# Antibody Fv variants against a YwqK family antitoxin

The target is a toxin-antitoxin system YwqK family antitoxin from Bacteroidota.

Target sequence: MDYQESIPAFGIVKNMRRADQLLSIFDSFFGKKKNCSKEGRWKEFNKHAVLISVGNYMHGNKHGQWVEYYDSGELMLEENYENGILHGRFATYHPNGNLMSEGAYVQGSREGYFKIYNEEGRKTKSLLFIDNNLMEEIDATSTVMAI

Starting Fv, numbered sequentially along each chain: VH: QVQLVQSGAEVKKPGSSVKVSCKASGYNIGVSPLHWVRQAPGQGLEWIGYIRPITDTAEYNQKFKDKATITADESTNTAYMELSSLRSEDTAVYYCARKENVNYYWGQGTLVTVSS VL: DIQMTQSPSTLSASVGDRVTITCSASSSVNYLHWYQQKPGKAPKLLIYTTSTLQSGVPARFSGSGSGTEFTLTISSLQPDDFATYYCHQDYFLRWTFGQGTKVEVK

Co-folded model of the target and the binder:
């Protein structure tokens, strides 16, 4: 994976890998500007100028909702940050757009139930976390057999 | 709760244009693609295209590439579809729609009638 | 784009009949969805991801298939089932629909 450089939400950024050679010359003289604290909405692109993530920064830290995409453009990940730390809803998706997993973080730690789904949209497992420790695993097969 | 509410029916003359709106509530339209589908009277469903508002990029069914222009305004959470050079064959109900997980949410449809 | 071909285009049937509608894709798709539509209404999702019934859909509906060939079956047709049915694929964010199958009273 090429390095990521976030750009304010007003535009599509060119392939950063191919610009690295020219930017290295400019950055040696103007590198102070690359170290500025990021604020507001930012988009991240891979080396082929395909959007891979979007979200907000506050005081140089990720803050609020962040989303990531497959290279093909489908939603892959939704997560929430508070001052650079995962906090709030977390969800991942299969390439077909169906939910793959859903749960929550509290100050960087998984907390509560994480639900796992197959590509057909059926829940296959529930994992209970307390302070990032797996406490319980409920398999959908076990749930059915418990009747 | 996701809702897609479309603008009202339009009656247009041949050669004119029309812009149909689709206002979303219950989610941010910038997160995932929003699609447009049409259905001419007595005919099947035809996919027109989608927009990814976050990149301001739209993809189209080749049939509609020179007919439709899909846009979005994230500040009002609203997507738009403009049809140009209207002909009587463009008379149809136009739907906006989106996938969320296993569900597909459809707007109520907008009838566009093209007649003299 | 992937083309979807439904068969038959029109089907005459009586209440109690077993009805089978097929959908063929021009190239392999991972999943196929089925909709029911009645006049003046938006399409209603019946089956998602090839074989999973949407909530509230009667058990007489079923779906199967893989690759390029898919079927929708109504095991015993009921009066509420006279409608037009569409298959739908959304692979790579590009949607295509079958041309529809109208199921009408014999």
């Amino acid at each position: 994976m090429d390095y990521q450089e976030s750009i304010p939400a007003f535009g599509i950024v060119k392939n950063m890998r191919r610009a690295d050679q020219l930017l290295s010359i400019f950055d040696s003289f103007f590198g102070k500007k690359k170290n500025c604290s990021k604020e507001g909405r930012w988009k991240e692109f891979n080396k082929h100028a395909v959007l891979i993530s979007v979200g907000n920064y506050m005081h140089g830290n990720k803050h609020g909702q962040w989303v990531e995409y497959y290279d093909s453009g489908e939603l892959m990940l939704e997560e929430n940050y508070e001052n650079g730390i995962l906090h709030g809803r977390f969800a991942t998706y299969h390439p077909n757009g169906n939910l793959m997993s859903e749960g929550a973080y509290v100050q960087g730690s998984r907390e509560g139930y994480f639900k796992i789904y197959n590509e057909e949209g059926r829940k296959t497992k529930s994992l209970l976390f307390i302070d990032n420790n797996l406490m319980e695993e409920i398999d959908a097969t076990s749930t059915v057999m418990a009747i | 709760q996701v809702q897609l509410v479309q603008s009202g029916a339009e009656v247009k003359k041949p050669g004119s244009s029309v812009k149909v709106s689709c206002k979303a509530s219950g989610y941010n339209i910038g997160v995932s693609p929003l699609h447009w589908v049409r259905q001419a009277p007595g005919q099947g469903l035809e996919w027109i295209g989608y927009i990814r508002p976050i990149t301001d990029t739209a993809e189209y069914n080749q049939k509609f590439k020179d007919k439709a222009t899909i846009t979005a305004d994230e500040s009002t959470n609203t997507a738009y579809m403009e049809l140009s050079s209207l002909r009587s064959e463009d008379t149809a109900v136009y739907y906006c729609a989106r996938k969320e997980n296993v569900n597909y949410y459809w707007g109520q449809g907008t009838l566009v009638t093209v007649s003299s | 784009d992937i083309q979807m071909t439904q068969s038959p285009s029109t089907l005459s049937a009586s209440v109690g009949d077993r009805v089978t509608i097929t959908c063929s894709a021009s190239s392999s798709v991972n999943y196929l969805h089925w909709y029911q539509q009645k006049p003046g209404k938006a399409p209603k999702l019946l089956i998602y991801t090839t074989s999973t019934l949407q909530s509230g859909v009667p058990a007489r509906f079923s779906g199967s298939g893989s690759g390029t060939e898919f079927t929708l079956t109504i095991s015993s047709l009921q009066p509420d089932d006279f409608a037009t049915y569409y298959c739908h694929q959304d692979y790579f964010l590009r949607w295509t629909f079958g041309q529809g199958t109208k199921v009408e009273v014999k």

All structures and effects on binding are computed predictions, not measurements.

## 1. Heavy I54Y

Heavy Ile54, in CDR-H2, packs against target Lys43, Leu51 and Val54 and makes a backbone hydrogen bond to Lys43. The I54Y variant is predicted to perform worse than the baseline, here the starting design. It has no reliable pose, but the ring may be too bulky for this patch.

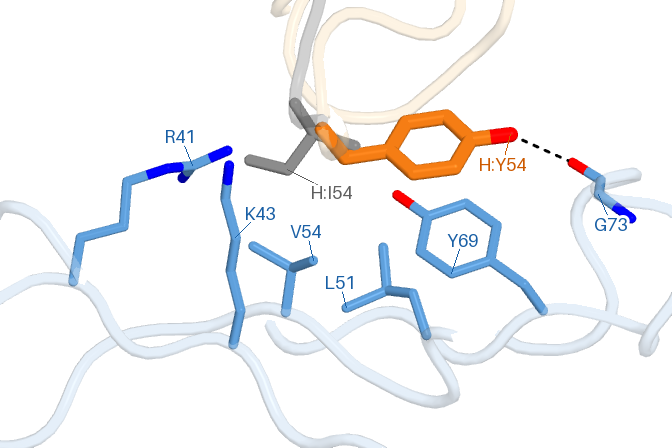
Heavy I54Y near target Lys43, Leu51 and Val54, with the old side chain gray, the new one orange and target residues blue. These views use one predicted model apiece and draw its polar contacts as dashes; the text follows the consensus of the predictions, so the two can differ.

## 2. Heavy R52N + I54W

Heavy Arg52 rests against target Gly73, and Ile54 is swapped again. The predicted effect on binding is strongly unfavorable. The placement is uncertain and neither swap is isolated, though tryptophan could pose the same size problem as tyrosine.

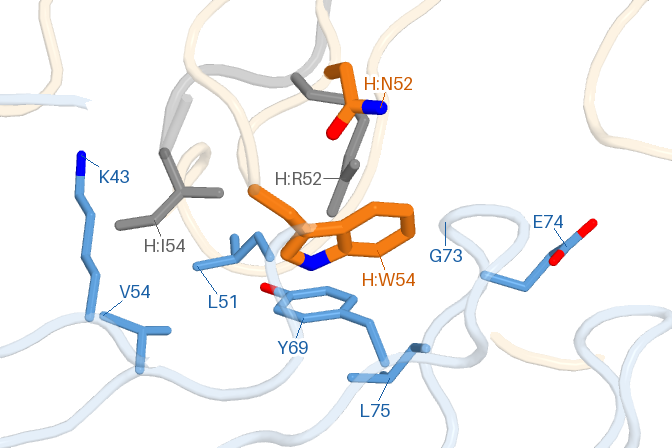
Heavy R52N + I54W, overlaid on the baseline pose, near target Lys43, Leu51 and Gly73.

## 3. Heavy I54T

Threonine keeps the branching of heavy Ile54 but brings a smaller, polar group to target Leu51 and Val54. Predicted affinity falls sharply, and no dependable pose emerges. Bulk alone therefore cannot explain this position, which seems to need isoleucine's nonpolar shape.

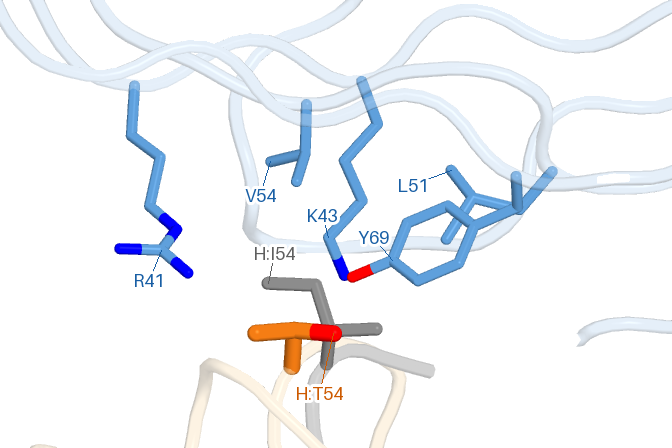
Heavy I54T, overlaid on the baseline pose, near target Lys43, Leu51 and Val54.

## 4. Light Y48H + T52N

Light framework Tyr48 grazes target Glu120, while Thr52 in CDR-L2 grazes Glu120 and Arg122. The pair is predicted to make a better binder and becomes the baseline.

His48 remains peripheral, but Asn52 hydrogen-bonds to target Arg122, whose side chain is a good donor for an amide oxygen. This bond may contribute, although the swaps are not separated. Packing is lost between heavy Ile54 and target Leu51, and between light Tyr31 and target Glu120.

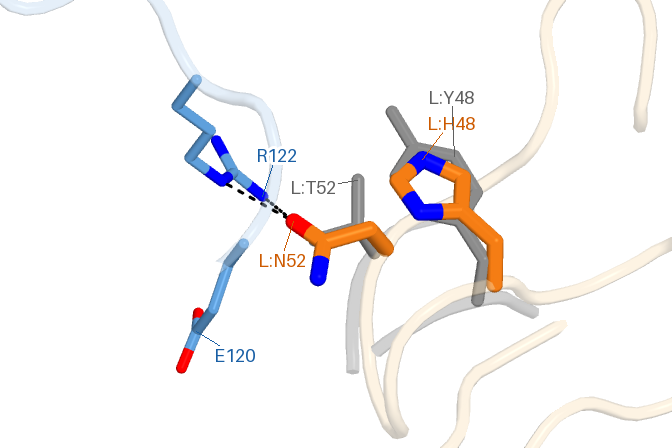
Light Y48H + T52N beside target Glu120 and Arg122.

## 5. Heavy N28L + T55S + light N30K

Heavy Asn28 brushes target Gln65, heavy Thr55 packs against Leu51, and light Asn30 brushes Asn96. Modelled binding improves, and all three swaps are carried forward.

Light Lys30 forms a salt bridge with target Glu119, heavy Ser55 makes a backbone hydrogen bond to Lys43, and heavy Leu28 has no persistent contact. Heavy Val31 gains packing on target Glu78, while heavy Arg52 loses it on Gly73. A positive charge plausibly suits the acidic Glu119–Glu120 loop, but the gain belongs to the set.

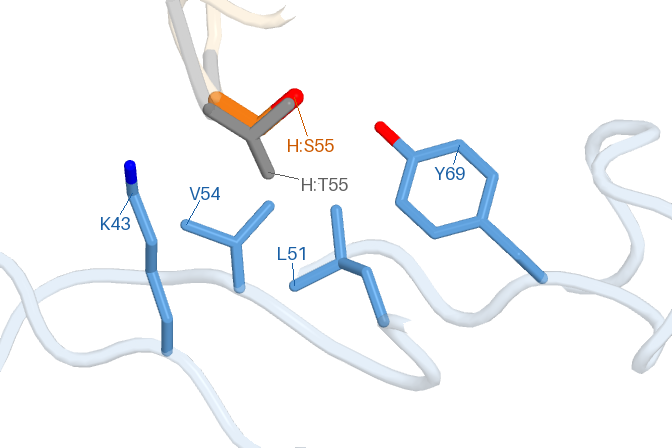
Heavy T55S near target Lys43 and Leu51, with the old binder overlaid on the new pose.

## 6. Heavy R52P + V102N + light Y31M

In this baseline, heavy Arg52 packs against target Tyr69 and hydrogen-bonds to the Gly73 backbone. Heavy Val102 lightly contacts Asn98, Glu120 and Gly121. Light Tyr31 lies against Asn96 and Glu119 and hydrogen-bonds to the latter.

The variant is predicted to perform far worse than the baseline, with no trustworthy pose. Proline and methionine cannot donate the old side-chain hydrogen bonds, a possible but untested cause.

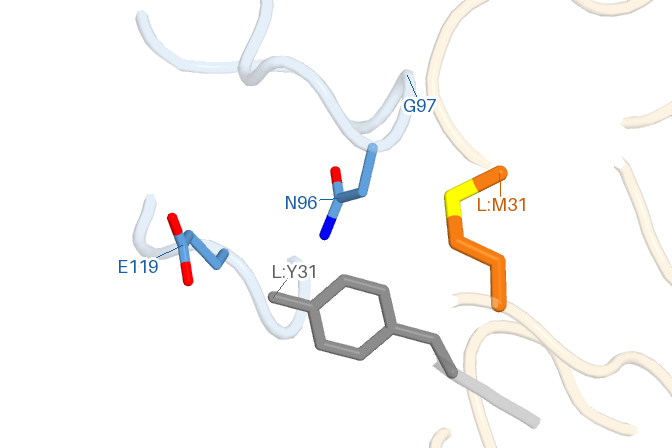
Light Y31M near target Asn96, Gly97 and Glu119.

## 7. Heavy N101Q + light F92Y

Heavy Asn101, in CDR-H3, packs against target Leu99 and hydrogen-bonds to its backbone. Light Phe92, in CDR-L3, rests on Ser72 and makes a backbone hydrogen bond to Glu74. The computed effect on binding is strongly unfavorable.

Tyr92 retains both contacts, whereas Gln101 keeps the packing but loses the bond, perhaps because its longer chain misplaces the amide. Heavy Lys99 gains packing on target Asn98, and heavy Val31 loses it on Glu78. Either swap could be responsible.

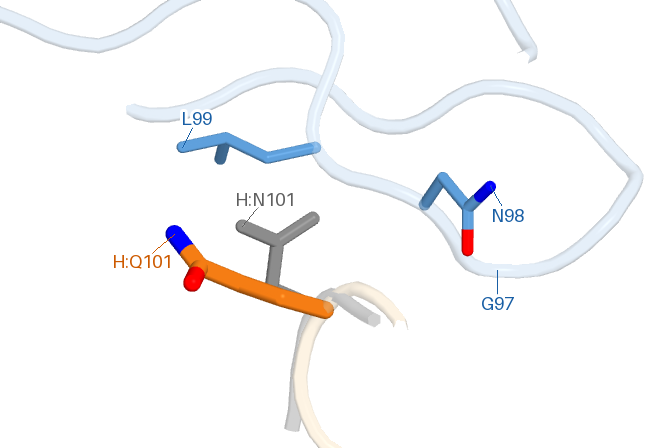
Heavy N101Q beside target Gly97, Asn98 and Leu99.

## 8. Light F92A

This swap removes the light Phe92 ring from target Ser72. Predicted affinity increases, and the variant becomes the baseline. Ala92 gives up that packing but keeps the backbone hydrogen bond to target Glu74. The ring appears dispensable, although the contacts do not explain why removing it helps.

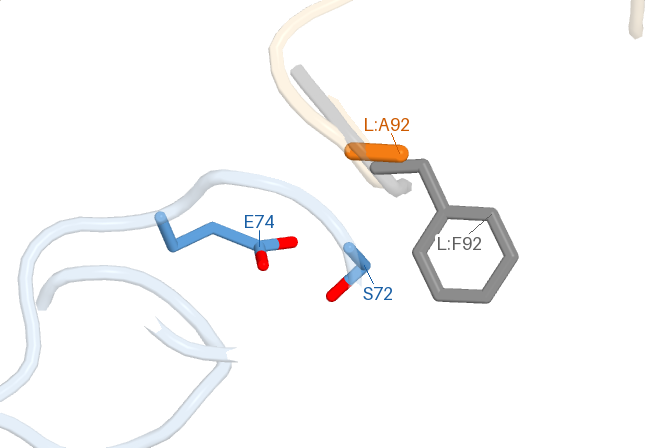
Light F92A beside target Ser72 and Glu74.

## 9. Heavy V31I + light T49S

Heavy Val31, in CDR-H1, only skims target Gln65, Leu75 and Glu78. Light Thr49, in CDR-L2, hydrogen-bonds to Asn98 and packs against Glu120. Together, the swaps are predicted to leave a poorer binder.

Ile31 packs against target Gln65, Val67, Leu75 and Glu78, while Ser49 keeps Glu120 but loses the Asn98 bond. That loss may outweigh the added packing, or the larger isoleucine may itself fit poorly.

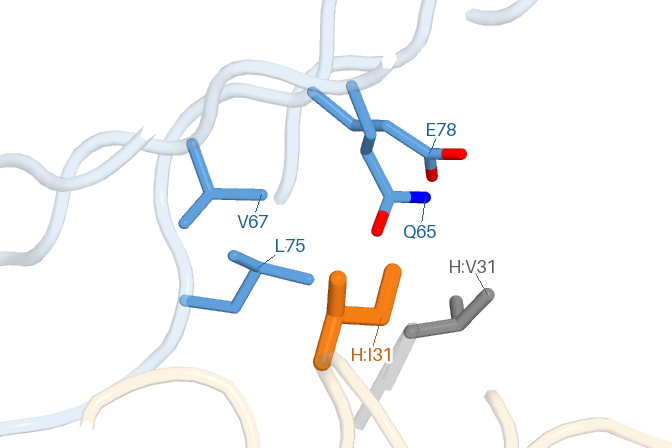
Heavy V31I among target Gln65, Val67, Leu75 and Glu78.

## 10. Heavy G30D + light T49P

Heavy Gly30 makes marginal contact with target Gln65, and light Thr49 bonds to Asn98 as before. Modelled binding suffers heavily. Asp30 stays marginal, while Pro49 retains packing on target Glu120 but has no hydroxyl for Asn98. Replacing a glycine and introducing a proline could each also strain a loop.

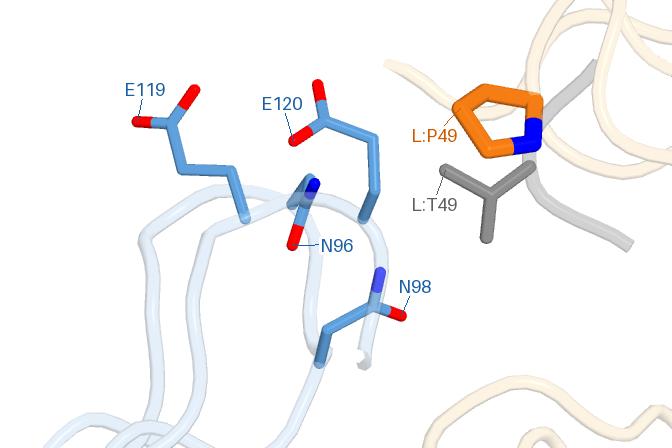
Light T49P near target Asn98 and Glu120.

## 11. Heavy I54V + V102L

Heavy Ile54 now packs against target Arg41, Val54 and Val67, with a backbone hydrogen bond to Arg41. Heavy Val102 sits loosely by Asn98, Glu120 and Gly121. The variant is predicted to perform far worse than the baseline.

Heavy Val54 bonds instead to target Lys43 and packs against Leu51, Val54 and Tyr69. Leu102 packs against target Asn98 and Gly121. The changed partners suggest that CDR-H2 reseats, but the contacts do not explain the size of the loss.

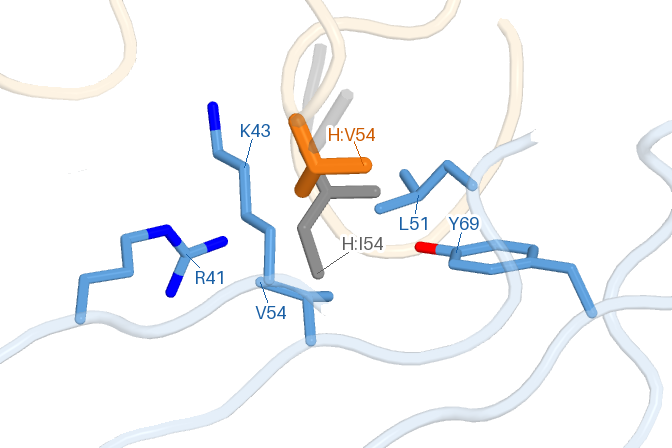
Heavy I54V near target Arg41, Lys43 and Val54, with the old binder overlaid on the new pose.

## 12. Heavy I54D + N101Q + light T49Y

These swaps replace heavy Ile54 against target Val54 and Val67, heavy Asn101 at Leu99, and light Thr49 at Asn98. The predicted effect on binding is strongly unfavorable, and the pose is unresolved. A charge against two valines is probably costly, though the other swaps also alter hydrogen-bonding residues.

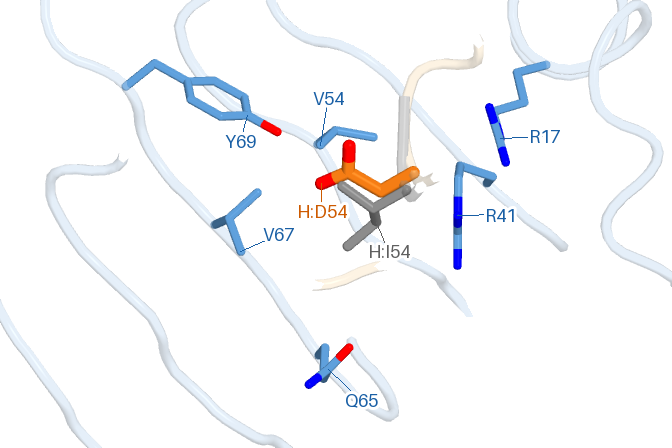
Heavy I54D, overlaid on the baseline pose, near target Arg41, Val54 and Val67.

## 13. Heavy S32L + S55E

Heavy Ser32 has no lasting target contact. Heavy Ser55 packs against target Val54 and makes a backbone hydrogen bond to Lys43. Predicted affinity increases, and both swaps join the baseline.

Leu32 packs against target Leu75, and Glu55 against Leu51, without a salt bridge. Heavy Tyr27 gains a hydrogen bond to target Glu78, and heavy Val31 a backbone bond to Tyr69. Heavy Ile54 loses its Arg41 bond and Val67 packing. The leucine pairing and better seating of CDR-H1 are plausible causes, with neither swap isolated.

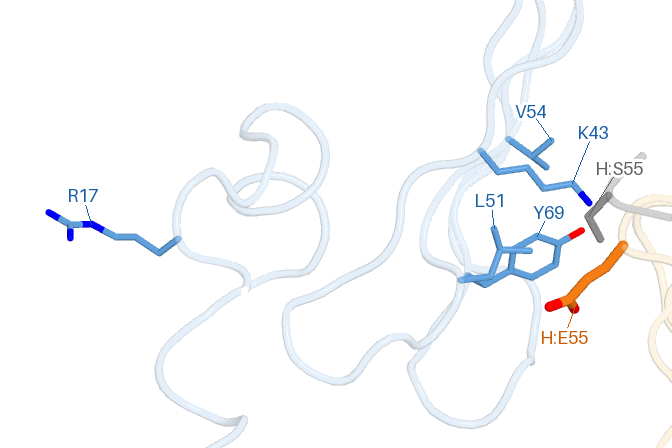
Heavy S55E near target Lys43, Leu51 and Val54.

## 14. Heavy L32V + light T49E + L93F

Heavy Leu32 packs against target Leu75, light Thr49 contacts Asn98 and Glu120, and light Leu93 lies on Gly73 and Glu74. The combination is predicted to leave a much poorer binder.

Val32 hardly reaches target Leu75, Phe93 keeps the old contacts, and Glu49 hydrogen-bonds to Asn96 and Asn98 but leaves Glu120. Also lost are the light Lys30 salt bridge, the heavy Tyr27 bond and heavy Lys99 packing on target Gly97. Weaker nonpolar packing and repulsion from the acidic loop may both contribute.

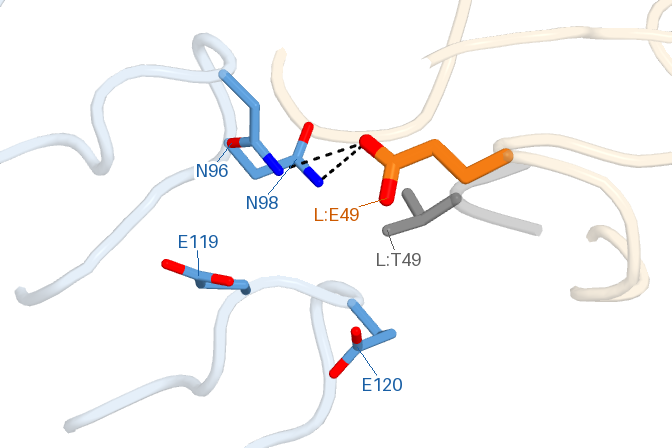
Light T49E near target Asn96, Asn98, Glu119 and Glu120.

## 15. Heavy N101S

Heavy Asn101 packs against target Leu99 and bonds to its backbone. With the smaller serine, modelled binding suffers, even though both contacts survive.

Heavy Tyr27 and Val31 lose their bonds to target Glu78 and Tyr69. Heavy Val31 gains packing on Gln65 and Leu75, and heavy Ile54 regains its Arg41 bond. Asparagine's length may help position the whole heavy chain.

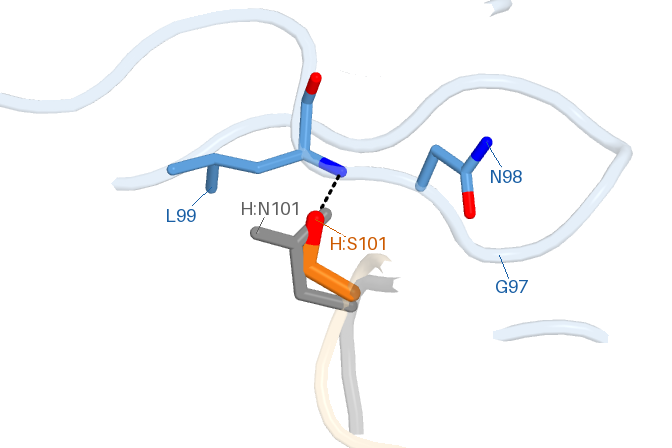
Heavy N101S beside target Gly97, Asn98 and Leu99.

## Final design

Variant 13 is the best overall, with a confidently modelled interface and far better predicted binding than the start. It carries heavy N28L + S32L + T55E and light N30K + Y48H + T52N + F92A.

Final sequence: VH: QVQLVQSGAEVKKPGSSVKVSCKASGYLIGVLPLHWVRQAPGQGLEWIGYIRPIEDTAEYNQKFKDKATITADESTNTAYMELSSLRSEDTAVYYCARKENVNYYWGQGTLVTVSS VL: DIQMTQSPSTLSASVGDRVTITCSASSSVKYLHWYQQKPGKAPKLLIHTTSNLQSGVPARFSGSGSGTEFTLTISSLQPDDFATYYCHQDYALRWTFGQGTKVEVK

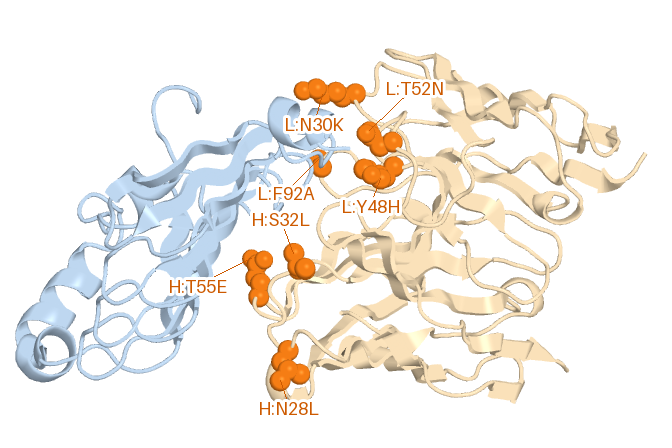
The final complex, with the target pale blue, the binder pale orange and side chains changed from the start as orange spheres.

## What the target wants

On the target's strands and neighboring loops, the predictions favor nonpolar packing: heavy Ile54 against target Val54, heavy Val31 against Val67, and heavy Leu32 against Leu75. Heavy Tyr27, Arg52 and Glu74 add polar links to target Glu78, Gly73 and Arg41, respectively.

The other target loops suit well-placed polar side chains. Heavy Lys99 and light Thr49 bond to target Asn98, and heavy Asn101 to the Leu99 backbone. Light Lys30 and Tyr31 engage target Glu119, and light Asn52 meets Arg122. Light position 92 bonds through its backbone and does better with alanine than phenylalanine.

The predictions disfavor replacing heavy Ile54 or Asn101, where even single swaps lose ground. Every variant altering light Thr49 or heavy Arg52 also does worse, though always alongside other swaps. Added bulk is no safe route either, since variants with extra packing can still be predicted to bind less well.